The surface this antibody Fv covers is a mostly helical patch, with adjoining loops, on an XRE family transcriptional regulator from Sphingomonadales. It mixes charged side chains with a few nonpolar ones.

Target: MDICKHFGANVRRIRRAKDMSQEELAHRADIHRTYLSALERSGGRNPTIRVVDRLARALEVTPGQLLDYSHQGTSVR

Starting design: VH: EVQLQESGAELMKPGASVKISCKATGYTIIDYAMEWIKQRPGHSLEWIGEIILLLNKIYYNEKVKGKVTFTADASSNTAYMQLSSLTSEDSAVYYCARADEGIAYWGQGTTLTVSS VL: DIELTQSPATLSVTPGDSVSLSCRASQSISFYLHWYQQKSHESPRLLIKYTSQLVSGIPSRFSGSGSGTDFTLSINSVETEDFGVYFCQQKGSRSITFGGGTKLDIK

The predicted pose of the binder on its target:
């Protein structure tokens, strides 16, 4: 899987697990909602490391958790 | 269709413990926060806390700290809430509920009655 | 904890009347407020999310407005099925709270 698609899928999955809308996350991460929507759906966005960091902080996770392939195969039971 | 099925009504004595189950169908409990909510007769809804399995995070309302324990079994898609040291103040209906931009899906409620 | 104060406690109306229910927060919660309806012996039903977003399947006679600390649920032309208790709920902080409720009764 492409890393940008994987990142977008992780952002979406974690955001929903925390009961956050795209609008809420975008606001907390200080990015535009349309940019966040593109990050989550297309996998075609290649965010800067600073954008990754802002999203991680807003979601209260590490940047590594947003990039980690192992989360797709690991269930939080 | 998303459904949350709670365990049946409980009649308990003071000092006992009880464990309420919440079995989810139509989705995987790992992917959404599970809320637990108390409602005493004639009273408003009171948030007990939430479990976020994806992140291994549990948050309890400060007012229930030490009274409540959340657990879950991902293989059976079931969440649990344990109440300890029961008193008459614990007599209420208890809901499990799924949070996803608001709380759209609720269990049917478990009525707990604590009497001597 | 953020306290939510709902008013009035009870509102008696005739079907066809239009009504507004108030929810006030003890501190700003931006727009992070949801509204629920609960009928006797039933679980709560989500009506409005994020102040003003009508949930799919909820009749358009329901609407929400406000921001910060002052929020309103409006019902345009109350129907008999609308009687019950209405709760507001905030998620502007980690600790979720509900208002005390407004009972909508038939006059």
């Amino acid at each position: 899987m492409d890393i940008c698609k994987h990142f977008g899928a992780n952002v979406r999955r974690i955001r929903r697990a925390k009961d956050m809308s795209q609008e809420e996350l975008a606001h907390r991460a200080d990015i535009h909602r349309t940019y966040l929507s593109a990050l989550e759906r297309s996998g075609g966005r290649n965010p800067t490391i600073r954008v990754v960091d802002r999203l991680a902080r807003a979601l209260e996770v590490t940047p590594g958790q947003l990039l980690d392939y192992s989360h797709q195969g690991t269930s939080v039971r | 269709e998303v459904q949350l099925q709670e365990s049946g009504a409980e009649l308990m004595k003071p000092g006992a413990s009880v464990k309420i189950s919440c079995k989810a169908t139509g989705y995987t409990i790992i992917d959404y926060a599970m809320e637990w909510i108390k409602q005493r007769p004639g009273h408003s809804l009171e948030w007990i806390g939430e479990i976020i399995l994806l992140l291994n995070k549990i948050y309890y309302n400060e007012k229930v700290k030490g009274k409540v324990t959340f657990t879950a079994d991902a293989s059976s898609n079931t969440a649990y809430m344990q109440l300890s040291s029961l008193t008459s103040e614990d007599s209420a209906v208890y809901y499990c509920a799924r949070a996803d931009e608001g709380i759209a899906y609720w269990g049917q409620g478990t009525t707990l009655t604590v009497s001597s | 904890d953020i306290e939510l104060t709902q008013s009035p406690a009870t509102l008696s109306v005739t079907p066809g009347d239009s009504v507004s229910l108030s929810c006030r927060a003890s501190q700003s919660i931006s727009f992070y407020l949801h509204w629920y309806q609960q009928k006797s012996h039933e679980s709560p039903r989500l009506l409005i999310k994020y102040t003003s977003q009508l949930v799919s399947g909820i009749p358009s006679r329901f609407s929400g407005s406000g921001s910060g600390t002052d929020f309103t649920l409006s019902i345009n032309s109350v129907e008999t099925e609308d009687f019950g208790v209405y709760f507001c709920q905030q998620k502007g902080s980690r600790s979720i709270t509900f208002g005390g409720g407004t009972k909508l009764d038939i006059k």

Binder residues carry H: for the heavy chain or L: for the light chain, target residues have no prefix, and numbering runs sequentially along each chain. All structures and binding outcomes here are a model's predictions, not measurements. Each variant is compared with the baseline, the best design so far.

What follows from L to F at position H:55, where the CDR-H2 leucine rests against I14 and K18? The variant is a far poorer predicted binder and is set aside. The model cannot place it reliably, which suggests that this spot needs a particular shape as well as a nonpolar side chain.

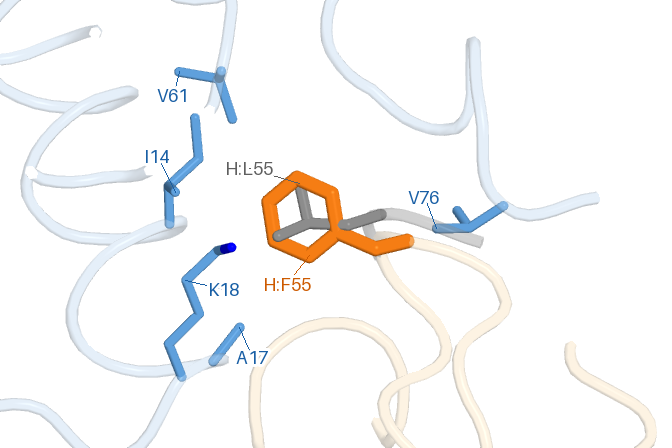
L to F at H:55 near I14, K18 and V61, with the old side chain gray, the new one orange and target residues blue. Throughout, dashed lines are the polar contacts of just the one model drawn; the text counts only contacts that most of the models share.

In CDR-H1, H:I30 only grazes R13, so what does I to L at position H:30 do? Predicted binding is about the same, and the baseline stands. Leucine brushes R13, A17 and G73, probably too lightly to matter.

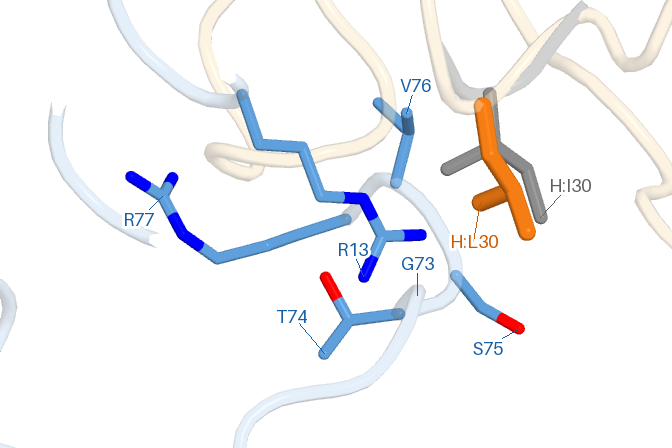
I to L at H:30, with R13 and G73 through R77.

How about Y to I at position L:32, where the CDR-L1 tyrosine lies against E24? This is a better predicted binder and becomes the baseline. Isoleucine still meets E24, while L:K91 trades its salt bridge with D19 for packing there and a hydrogen bond to the K18 backbone. The smaller side chain may let neighboring loops settle differently.

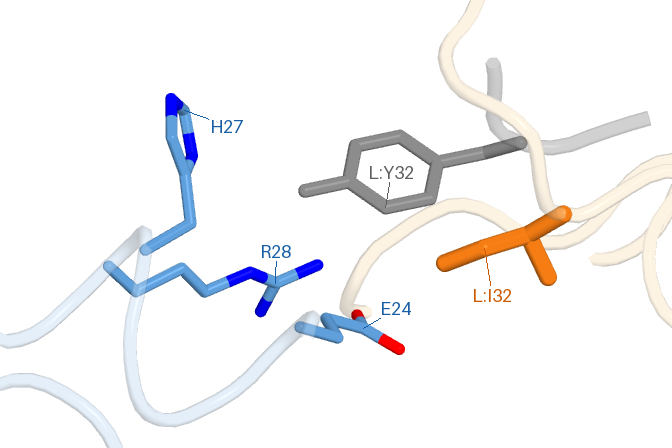
Y to I at L:32, with E24, H27 and R28.

What if the light touch of H:I30 on R13 is altered by I to E at position H:30? The result is a poorer predicted binder, so isoleucine stays. Glutamate does form a salt bridge with R13, but it may compete with H:D31, which already pairs with that arginine, or shed water at too high a cost.

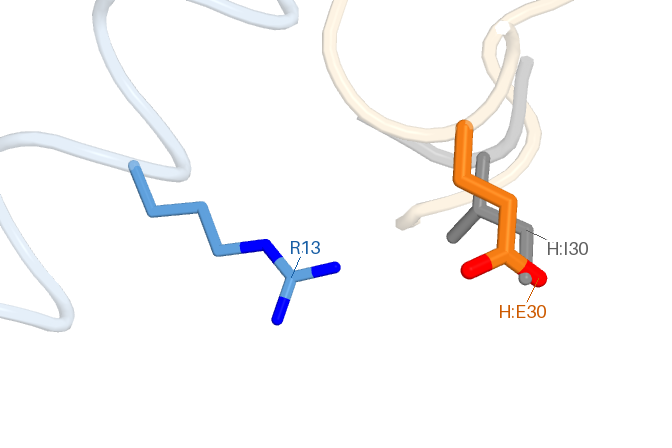
I to E at H:30, beside R13.

H:L55 now sits against I14, K18 and V61, while L:S93 in CDR-L3 skims R28. What comes of L to N at position H:55 together with S to P at position L:93? The pair makes a far poorer predicted binder, with no dependable bound structure, and is dropped. Losing leucine's nonpolar fit is a plausible cause, though the proline's effect cannot be separated from it.

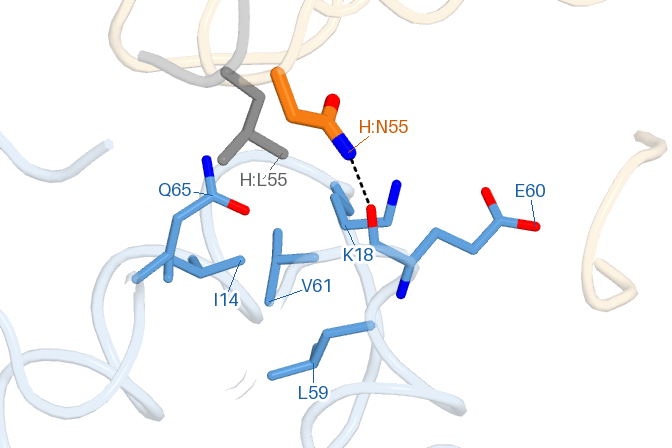
L to N at H:55, with target residues including I14, K18 and V61.

In CDR-H3, H:G102 just reaches D19, so how does G to N at position H:102 fare? It gives a far poorer predicted binder, and glycine is kept. The placement becomes uncertain, perhaps because the loop lacks room for a side chain or needs backbone angles that favor glycine.

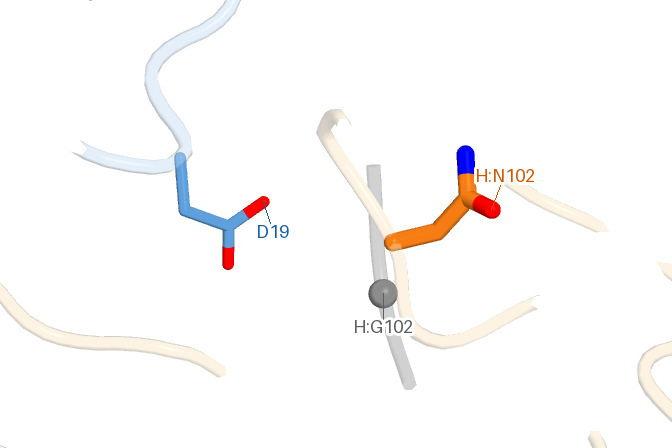
G to N at H:102, beside D19.

H:D100 forms a salt bridge with R16 but lies near the like-charged D19. What does D to T at position H:100 bring? The variant is a comparable predicted binder and is not adopted. Threonine makes a backbone hydrogen bond to D19, and L:S30 engages H27, while L:K91 loses its bond to K18. The lost attraction and relieved repulsion may roughly cancel.

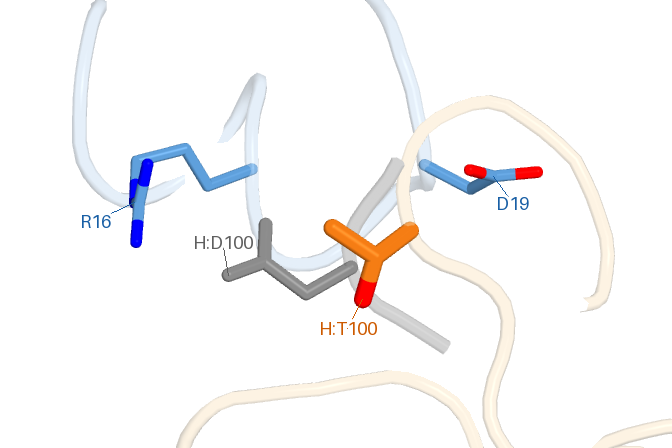
D to T at H:100, with R16 and D19.

What happens with A to G at position H:99, where alanine presses on D19? A far better predicted binder emerges and takes over as the baseline. Glycine hardly contacts D19, but H:E101 now packs against S21, and L:S30 both packs against and hydrogen bonds to H27. The salt bridge from H:D100 to R16 goes, as does the packing of H:I52 on A17. Removing the methyl group may let the Fv reseat around D19.

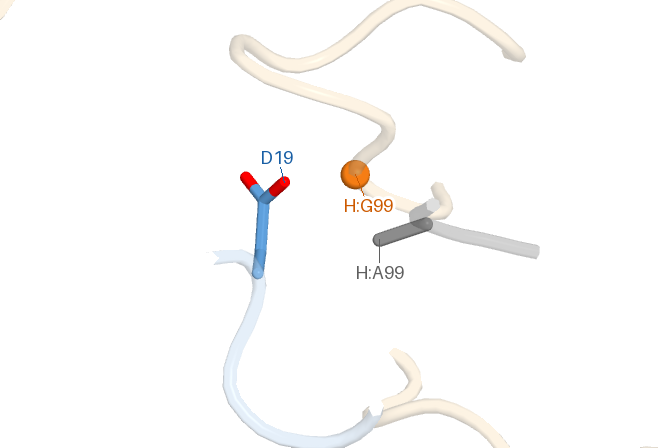
A to G at H:99, beside D19.

With H:I52 now only brushing A17 and K18, what is the effect of I to S at position H:52? This variant is a far poorer predicted binder and is discarded. No convincing complex is found, and the faint original contacts do not explain so large a loss. Isoleucine may help shape CDR-H2.

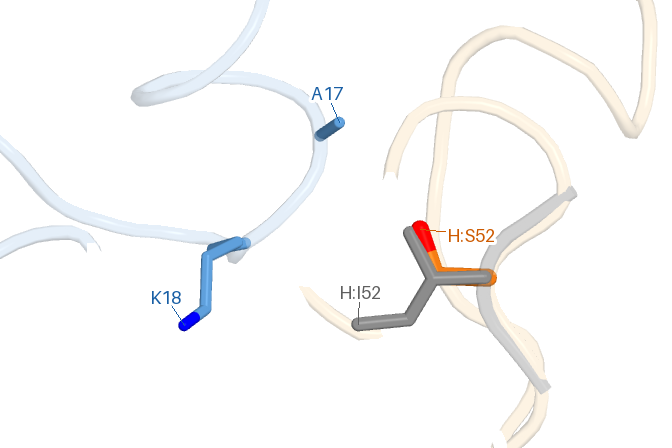
I to S at H:52, laid onto the baseline's pose near A17 and K18.

What about D to Q at position H:31, where aspartate makes a salt bridge with R13? The baseline holds, because this is a far poorer predicted binder. Its docking is unresolved, and the likely reason is that neutral, longer glutamine cannot replace the charge pair.

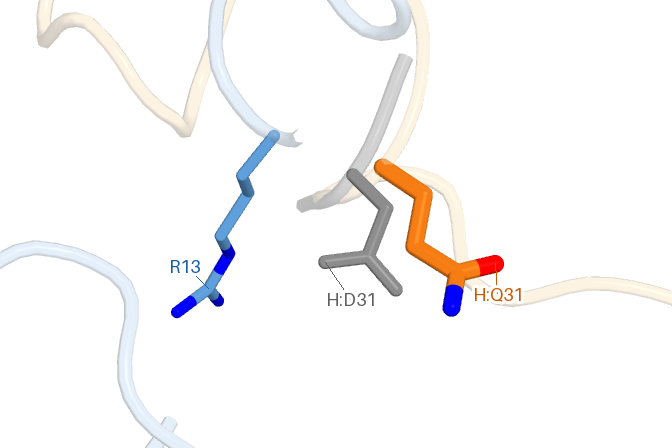
D to Q at H:31, laid onto the baseline's pose beside R13.

L:S30 nestles against H27 and hydrogen bonds to it, so how does the design respond to S to N at position L:30? It becomes a far poorer predicted binder, and serine remains. The model settles on no clear arrangement. Asparagine can also form hydrogen bonds, but may be too large for this spacing.

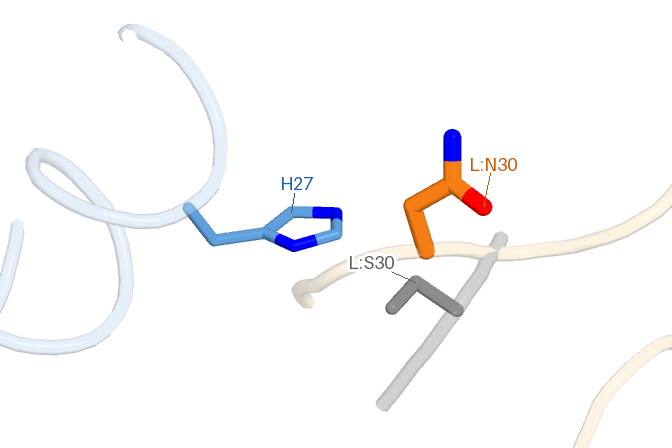
S to N at L:30, overlaid on the baseline's pose beside the target's H27.

What does L to M at position H:55 do where leucine meets I14, K18 and V61? It yields a far poorer predicted binder that cannot be positioned with confidence, and it is not kept. Taken with phenylalanine and, less cleanly, asparagine, this points to a need for leucine's compact, branched, nonpolar shape.

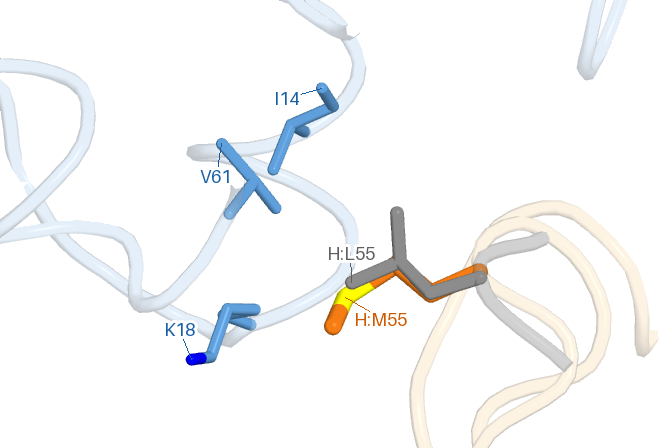
L to M at H:55, overlaid on the baseline's pose with I14, K18 and V61.

Next door, H:L54 leans on R13 and I14. How does L to Y at position H:54 turn out? The variant is a far poorer predicted binder, leaving the baseline unchanged. There is no trustworthy structure to inspect, but the bulky ring may crowd the target's helix.

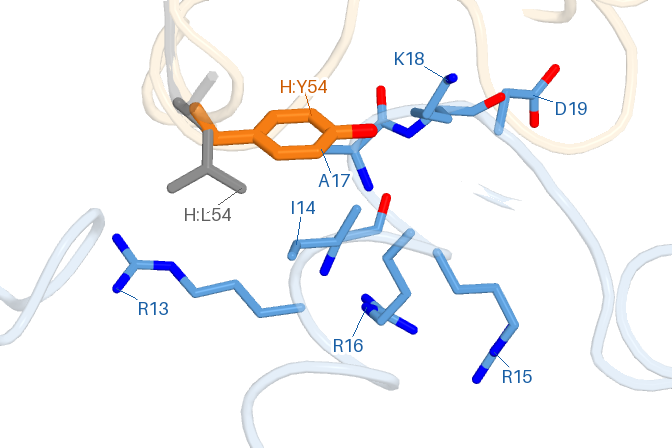
L to Y at H:54, laid onto the baseline's pose along R13 through D19.

H:D100 now makes a backbone hydrogen bond to D19, whereas L:S95 has no lasting target contact. What results from D to N at position H:100 with S to P at position L:95? Together they give a better predicted binder, the new baseline. Asparagine keeps the bond to D19 and L:G92 gains a backbone hydrogen bond to R28, although some light-chain polar contacts with S21, E24 and E60 are lost. Removing a negative charge near D19 may help, as may stiffening CDR-L3, but neither change can be credited alone.

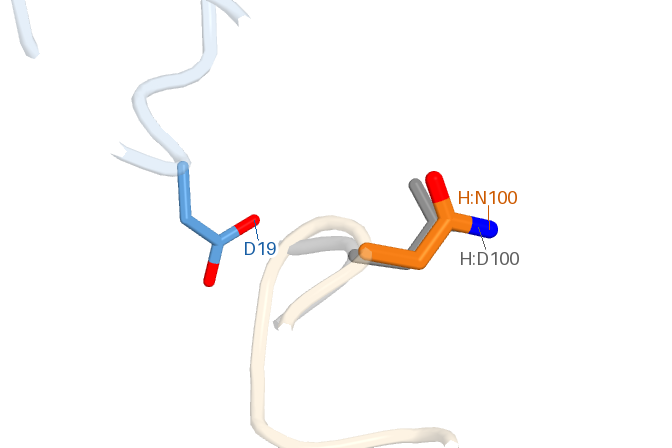
D to N at H:100, beside D19.

H:G102 now has its own backbone hydrogen bond to D19, and L:I32 lies against E24. What do G to D at position H:102 and I to Q at position L:32 produce? The combination is a far poorer predicted binder and is rejected. Glutamine keeps the E24 contact and hydrogen bonds to R28, but the aspartate makes no steady contact, and L:K91 loses its bonds to the K18 and D19 backbone. The earlier asparagine result makes losing glycine the likelier cause, though this pair does not isolate it.

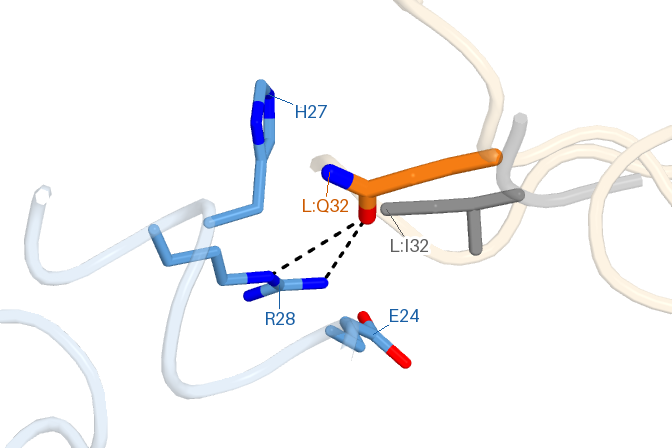
I to Q at L:32, with E24, H27 and R28.

The best design overall carries Y to I at L:32, A to G at H:99, D to N at H:100 and S to P at L:95. It is a far better predicted binder than the start, and its interface is modelled with confidence.

Final design: VH: EVQLQESGAELMKPGASVKISCKATGYTIIDYAMEWIKQRPGHSLEWIGEIILLLNKIYYNEKVKGKVTFTADASSNTAYMQLSSLTSEDSAVYYCARGNEGIAYWGQGTTLTVSS VL: DIELTQSPATLSVTPGDSVSLSCRASQSISFILHWYQQKSHESPRLLIKYTSQLVSGIPSRFSGSGSGTDFTLSINSVETEDFGVYFCQQKGSRPITFGGGTKLDIK

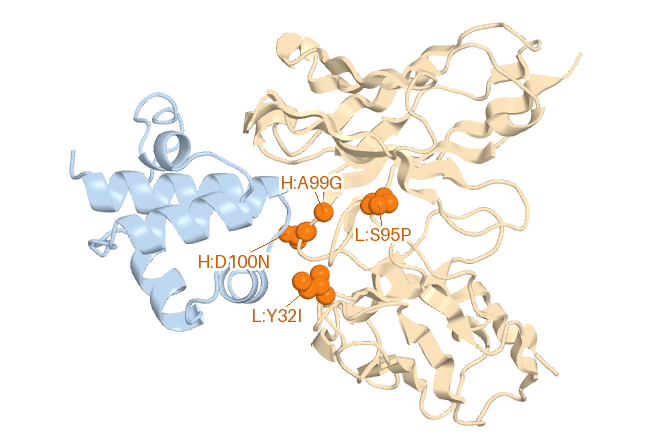
The whole final complex, with the target pale blue, the binder pale orange and side chains that differ from the start as orange spheres.

Against this target, the predictions favor a CDR-H3 that holds D19 through backbone hydrogen bonds from H:100 to H:102, with glycine at H:99 and H:102. A neutral residue serves at H:100, where the salt bridge to R16 appears dispensable. Along the helix from R13 to K18, they favor aspartate at H:31 and branched nonpolar side chains: isoleucine at H:52 and leucine at H:54 and H:55. On the light chain, they favor a small serine at L:30 against H27 and isoleucine at L:32 against E24, with proline at L:95 supported only alongside H:N100. They argue against aromatic rings at the two leucines, even methionine at H:55, a side chain at H:102, and an extra acid at H:30, despite the salt bridge it makes.